Researcher: This site on the Mini-circle protein from Micrococcaceae mixes greasy helix faces and aromatic loops with charged and polar side chains. A binder has to cover the former while accommodating the latter.

The target sequence is: MTSSCATGQLLLDLSLLKFDELTRIVGQLGDELAATSPSFPGANSPYAILNHCLGMMRYWSSNVNRGIQIPRDRAAEFTVTGPVADLLARAANARAAFIADVLAVDPTAAPAQTPDDREVFWSSTITGVLLHVLEELCQHLGQLEITKDLLTAGEANS

The starting 69-residue minibinder is: MSLFKKEKEKYKEYFKEQRELYKEATGMSDEEARALFRKNMRNAFFALLVIGYVEGDDDFKNFDIEDFL

The predicted pose of the binder on its target:
Amino acid sequence: MTSSCATGQLLLDLSLLKFDELTRIVGQLGDELAATSPSFPGANSPYAILNHCLGMMRYWSSNVNRGIQIPRDRAAEFTVTGPVADLLARAANARAAFIADVLAVDPTAAPAQTPDDREVFWSSTITGVLLHVLEELCQHLGQLEITKDLLTAGEANS
Amino acid sequence: MSLFKKEKEKYKEYFKEQRELYKEATGMSDEEARALFRKNMRNAFFALLVIGYVEGDDDFKNFDIEDFL
């Protein structure tokens, strides 16, 4: 039977693996492409996708799991743009803080706060919350990869 | 229902919706949309497998990507 510490470490390592891929892709795209959304309603730019991940990770690891409030404007996460270098610097800070948050908690315990959406099946334990974080990172990485393919395919074909 | 099974059903609906959105938005064929998403579904499958493993739901071992296309 896998210990709770081993499971928490596994979820941390896997989340960082996916997070690092997100940052690598945005870094490779550069300022112009990272700020570009595909031409359809609701599409997010690569910049917006990664920027959202920073807020999402810290909300779950800090606000929910630890009860330590970090200001967040979720809607604004998708509309902010700027130099990729600034975003990657903020990503490095969020990464380090996420690690510290995960190492500070007992994965088998309940989160310090109940999230607003009350997702009972994954929000009743810190492990469940961390599974949700991994799931969100994986979903956004897939979205980012598709977005990259669409943005760069247009360049290759033009 | 286990978390694995709940998320698996959500992923089936999510990818169906996304393929239709991309077809409507870009004019790509159904075949092109399926190919795009087959290439890019691996992360969702990774997450599902991890969820199944951590939860102890052995059904994750019977995973078939074609069920999602």
């Amino acid at each position: 039977m896998t210990s709770s510490c081993a499971t928490g470490q596994l979820l941390l390592d896997l989340s960082l693996l996916k997070f690092d891929e997100l940052t690598r892709i945005v870094g490779q795209l550069g300022d112009e492409l990272a700020a570009t959304s595909p031409s359809f309603p609701g599409a997010n730019s690569p910049y917006a996708i990664l920027n959202h991940c920073l807020g999402m990770m810290r909300y779950w690891s800090s606000n929910v799991n630890r009860g330590i409030q970090i200001p967040r404007d979720r809607a604004a996460e998708f509309t902010v743009t700027g130099p990729v270098a600034d975003l990657l610097a903020r990503a490095a800070n969020a990464r380090a803080a996420f690690i510290a948050d995960v190492l500070a908690v007992d994965p088998t315990a309940a989160p310090a706060q109940t999230p607003d959406d009350r997702e009972v099946f994954w929000s009743s334990t810190i492990t469940g919350v961390l599974l949700h974080v991994l799931e969100e990172l994986c979903q956004h990485l897939g979205q980012l990869e598709i977005t990259k393919d669409l943005l760069t395919a247009g360049e290759a074909n033009s | 229902m286990s978390l694995f099974k709940k998320e698996k059903e959500k992923y089936k609906e999510y990818f169906k919706e996304q393929r239709e959105l991309y077809k409507e938005a870009t004019g790509m064929s159904d075949e092109e949309a399926r190919a795009l998403f087959r290439k890019n579904m691996r992360n969702a499958f990774f997450a599902l497998l991890v969820i199944g493993y951590v939860e102890g739901d052995d059904d994750f071992k019977n995973f078939d990507i074609e069920d999602f296309l």

Modeller: All structures and binding outcomes here are computed rather than measured, so they may be mistaken. Every mutation is in the binder, and each mutant is compared with the parent sequence, meaning the best design so far.

Researcher: Does K39N make the binder stickier?

Modeller: No, it is predicted to be about equally sticky. K39, on binder helix 2, forms a salt bridge with target D149, whereas asparagine only grazes target E145. The bridge seems dispensable, and the parent sequence stays.

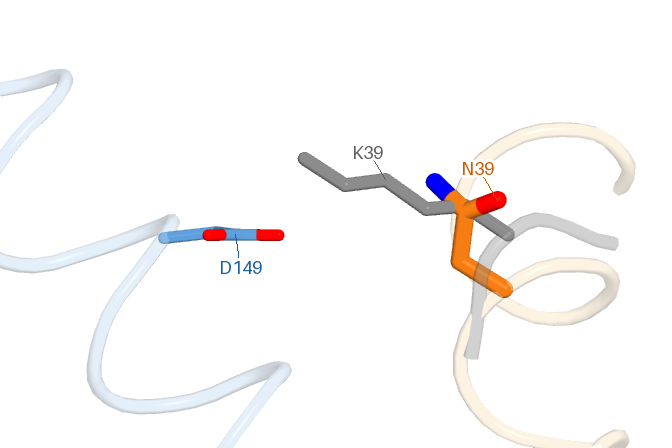
K39N is shown near target D149, with the old side chain gray, the new one orange and the target's residues blue. Throughout, dashed lines are the polar contacts of just the one model drawn; some don't hold up in repeat predictions, and the text doesn't count them.

Researcher: Good or bad for binding: V50F?

Modeller: Bad, by prediction, so valine stays. On helix 2, V50 rests against target L14 and L134. Phenylalanine also reaches target L10, L11 and L131, but contacts shift elsewhere: binder N40 and M41 gain some, while L3, E7 and N43 lose some. The bulky ring may disturb how the helices sit.

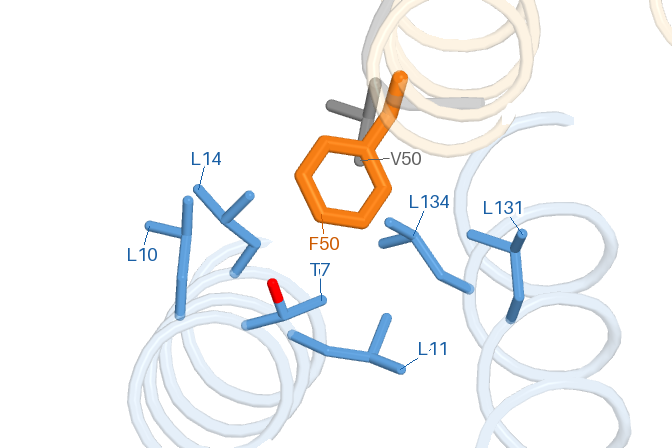
V50F is shown with target T7, L10, L11, L14, L131 and L134.

Researcher: Does R42Q raise, lower or preserve binding?

Modeller: It preserves predicted binding. Neither side chain at this helix 2 position keeps a steady hold on the target, which probably explains why losing the charge matters little. R42 remains.

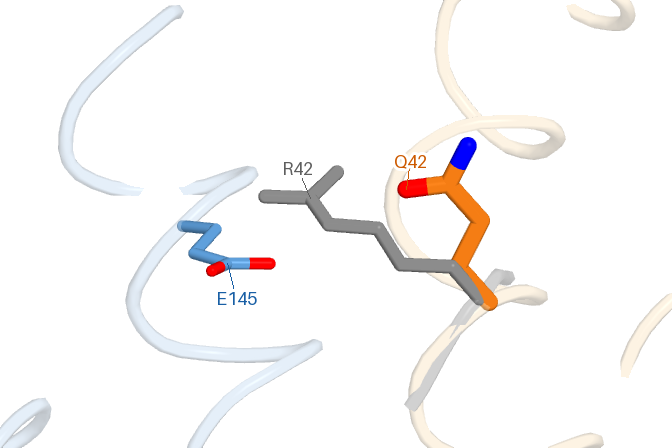
R42Q is shown with target E145.

Researcher: Is a mutant combining F37Y, K39M, R42L and F46M likely to gain or lose affinity?

Modeller: It is predicted to lose a great deal, and is dropped. In the parent's helix 2, F37 touches target I146, K39 pairs with target D149, F46 lies against target L14 and K18, and R42 has no steady partner. The mutant cannot be placed reliably on the target, so there are no new contacts to interpret. Altering two aromatic packing residues is a plausible cause, but no single mutation can be blamed.

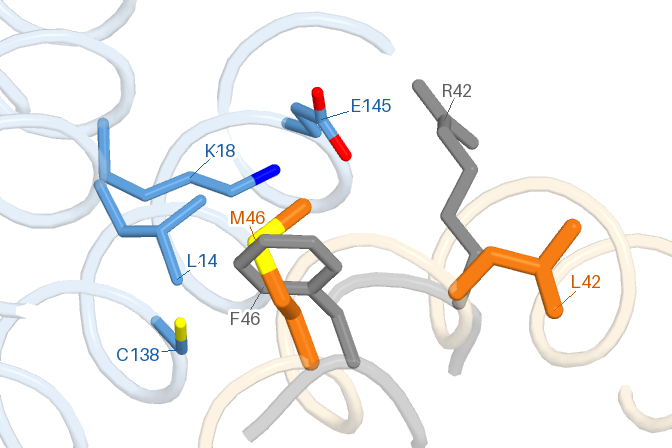
F46M and R42L are shown with target L14, K18, C138 and E145.

Researcher: Is K6T better, worse or the same as the parent sequence?

Modeller: About the same in predicted binding. K6, on helix 1, only brushes target F121, and threonine makes no lasting contact, so little seems to be at stake. Lysine stays.

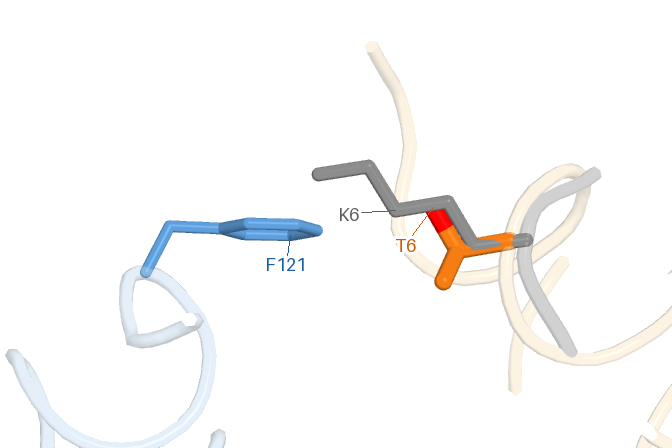
K6T is shown with target F121.

Researcher: Does Y11W make the binder stickier?

Modeller: Yes, it is predicted to be stickier. Y11, on helix 1, lies against target E135 and hydrogen-bonds to it. Tryptophan keeps a hydrogen bond to that glutamate and packs against target Q139, while binder I51 picks up target L131. The indole probably suits this spot because it offers a broader surface while still donating a hydrogen bond. Y11W joins the parent sequence.

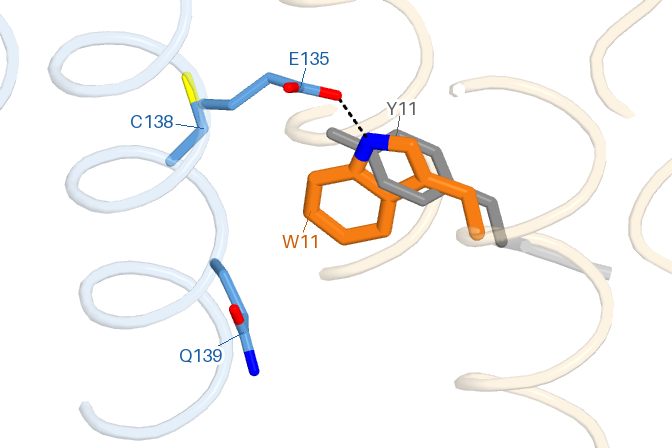
Y11W is shown with target E135, C138 and Q139.

Researcher: Good or bad for binding: E7R with L21Y?

Modeller: Good, as modelled, and both helix 1 mutations carry forward. E7 puts a negative charge beside target E135, whereas arginine forms a salt bridge with it and also touches target F121. Tyrosine at 21 keeps leucine's contact with target F40, adds target P41 and hydrogen-bonds to that proline's backbone. Turning repulsion into attraction is a reasonable explanation, though the new ring could also contribute.

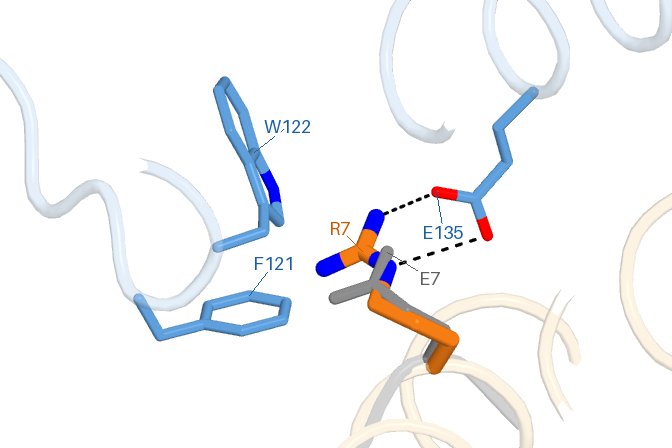
E7R is shown with target F121, W122 and E135.

Researcher: Do L3Y, K6V, R7K and Y53R together raise, lower or preserve binding?

Modeller: They lower predicted binding, and none is kept. Tyrosine at 3 holds target W122 but trades F121 for L131. Valine at 6 still touches target F121, while lysine at 7 loses that ring but retains the salt bridge to target E135. On helix 2, arginine at 53 gives up tyrosine's contact with target L10. Poorer hydrophobic packing may be responsible, but the individual effects cannot be separated.

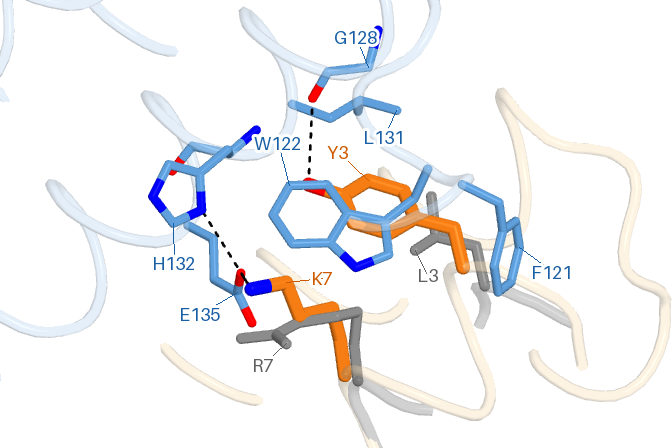
L3Y and R7K are shown with target F121, W122, G128, L131, H132 and E135.

Researcher: Is Y21F likely to gain or lose affinity?

Modeller: Likely neither; predicted affinity holds. Phenylalanine still meets target F40 but loses both the packing and the backbone hydrogen bond with target P41. That suggests the hydroxyl adds little. The parent sequence keeps Y21.

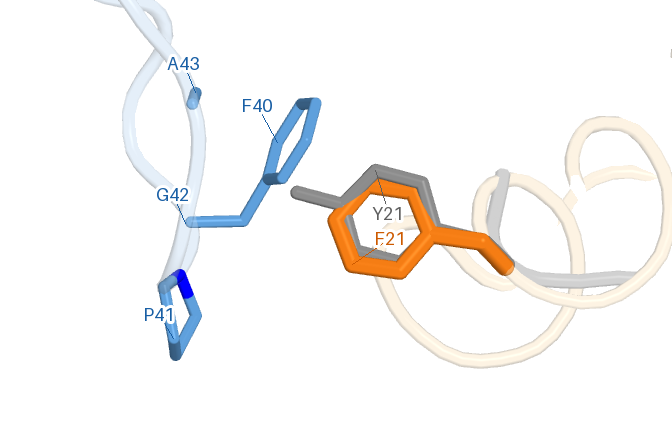
Y21F is shown with target F40, P41, G42 and A43.

Researcher: Is the mutant with L3F, A33I, R38K and N40A better, worse or the same?

Modeller: Better in predicted binding, and it becomes the parent sequence. F3 touches target F121 and W122, as leucine does, and A40 touches target G142 and I146, as asparagine does. Helix 2 positions 33 and 38 have no steady contact before or after. Elsewhere, binder L36 gains target L150, binder K39 trades its salt bridge for packing against target E145, and binder T26 and F46 lose some packing. A ring may suit the aromatic loop, and alanine may let the helices nestle together, but neither effect is isolated.

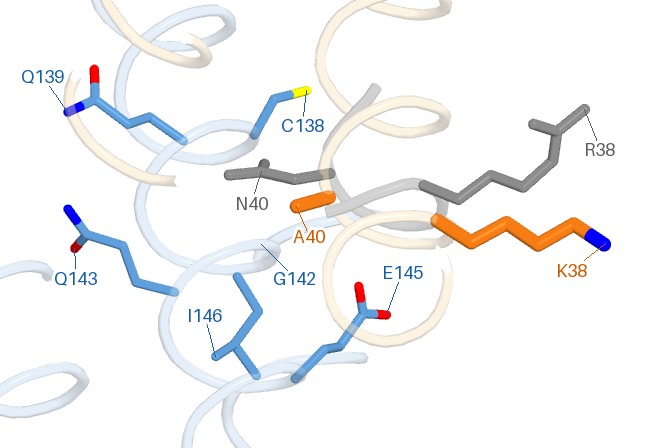
N40A and R38K are shown with target C138, Q139, G142, Q143, E145 and I146.

Researcher: Does R42E make the binder stickier?

Modeller: No, it is modelled as about equally sticky, and is not kept. Position 42 lacks a steady partner with either charge. Nearby, target E145 gains a salt bridge from binder K39 and loses a hydrogen bond from binder N43, changes that may offset each other.

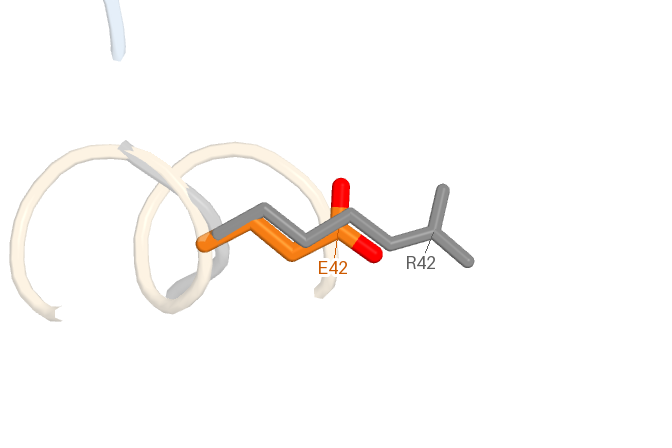
R42E is shown with no target residue close enough to draw.

Researcher: Good or bad for binding: K6R?

Modeller: Neither, by prediction. In this parent sequence K6 has no stable target contact, and arginine, carrying the same charge, finds none either. Lysine remains.

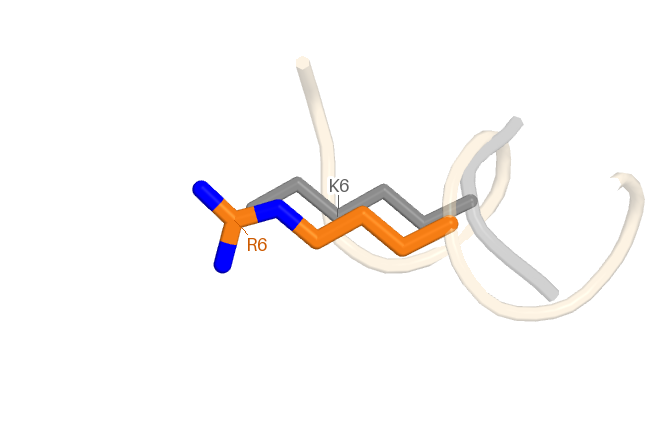
K6R is shown with no target residue near enough to include.

Researcher: Do A44I and E55L raise, lower or preserve binding?

Modeller: They preserve computed binding. Both helix 2 positions acquire contacts: I44 with target C138 and Q139, and L55 with target F121. Binder I51 also gains target L131, but binder Y14 loses its packing against target Q139. The added contacts bring no evident net benefit, so the parent sequence stands.

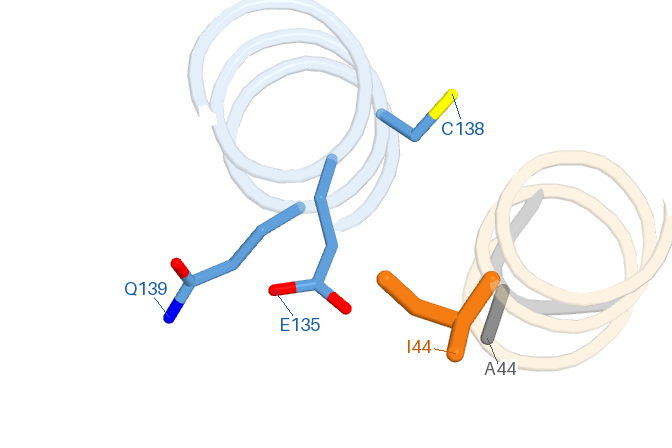
A44I is shown with target E135, C138 and Q139.

Researcher: Is a mutant with Y14F, Y22F, A25L and I51L likely to gain or lose affinity?

Modeller: A large loss is predicted, so it is set aside. On helix 1, Y14 packs against target Q139 and hydrogen-bonds to target Q143, while phenylalanine holds neither. F22 keeps target F40 and I146 but loses L150. L25 puts more bulk against alanine's partner, target F40. On helix 2, position 51 goes from skimming target L131 and E135 to resting on W122. Binder Y21 also loses its bond to the target backbone. Missing hydroxyls or crowding could be the cause, but the mutations come together.

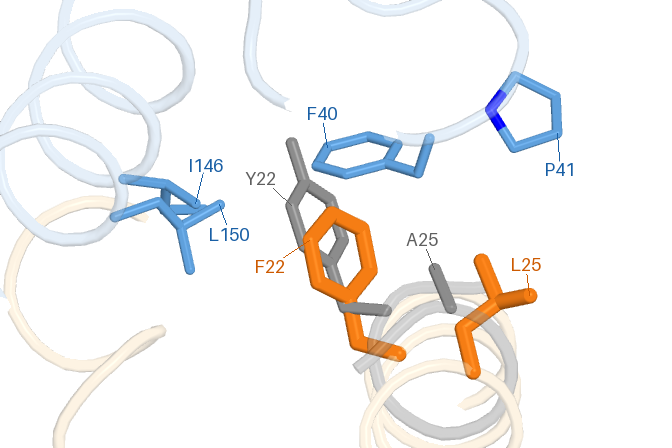
Y22F and A25L are shown with target F40, P41, I146 and L150.

Researcher: Is K39R better, worse or the same as the parent sequence?

Modeller: About the same in predicted binding, so K39 stays. Both side chains lie against target E145, near the like charge of target K148. Arginine restores the salt bridge to target D149, which, as with K39N, appears to matter little.

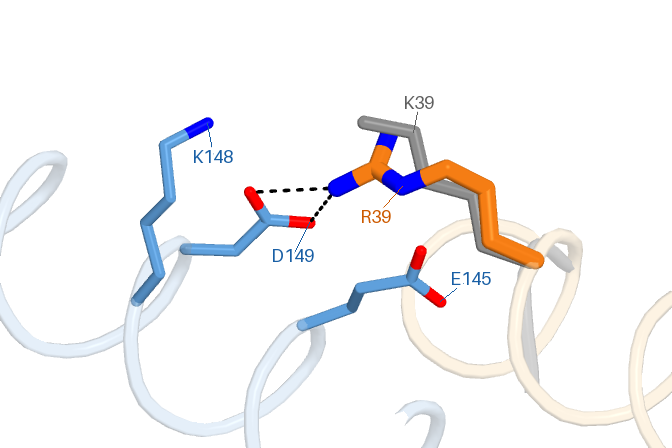
K39R is shown with target E145, K148 and D149.

Researcher: Do F3M and A47Q make the binder stickier?

Modeller: No, it is expected to be about equally sticky, and neither is kept. Methionine covers target F121 and W122 as phenylalanine does. Glutamine, on helix 2, retains alanine's contacts with target E135 and C138 and adds L134. Both flexible side chains seem to be accommodated, at least together.

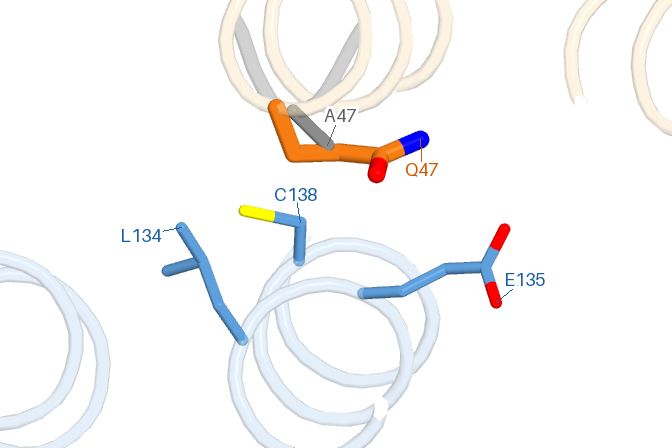
A47Q is shown with target L134, E135 and C138.

Researcher: Which design is best overall?

Modeller: The one carrying L3F, E7R, Y11W, L21Y, A33I, R38K and N40A. It is predicted to bind far better than the start, with a confidently modelled interface.

Its sequence is: MSFFKKRKEKWKEYFKEQREYYKEATGMSDEEIRALFKKAMRNAFFALLVIGYVEGDDDFKNFDIEDFL

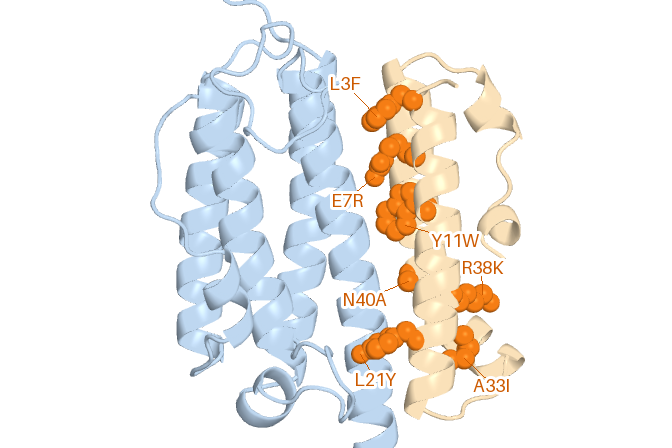
The final complex is shown with the target pale blue, the binder pale orange and side chains that differ from the start as orange spheres.

Researcher: What does this target want from a binder?

Modeller: On helix 1, the predictions favor tryptophan at 11, hydrogen-bonded to target E135, which is the only gain traced to a single mutation. Less directly, they favor a hydrophobic residue at 3 against target F121 and W122, arginine at 7 beside target E135, and an aromatic ring at 21 against target F40. They also support keeping tyrosine at 14 for target Q143, tyrosine at 22 for target I146 and L150, and alanine at 25.

On helix 2, the favored design sets L36, F37 and a small A40 against target I146, and bonds N43 to target K18 and E145. Binder F46, V50, Y53 and V54 cover the target's leucine-rich face.

The predictions argue against phenylalanine at 50, and against combined mutations that disturb the aromatics at 14 and 22, 37 and 46, or 53. Changing the charge at 6, 39 or 42 alone offers little expected gain, and extra contacts do not reliably improve predicted binding.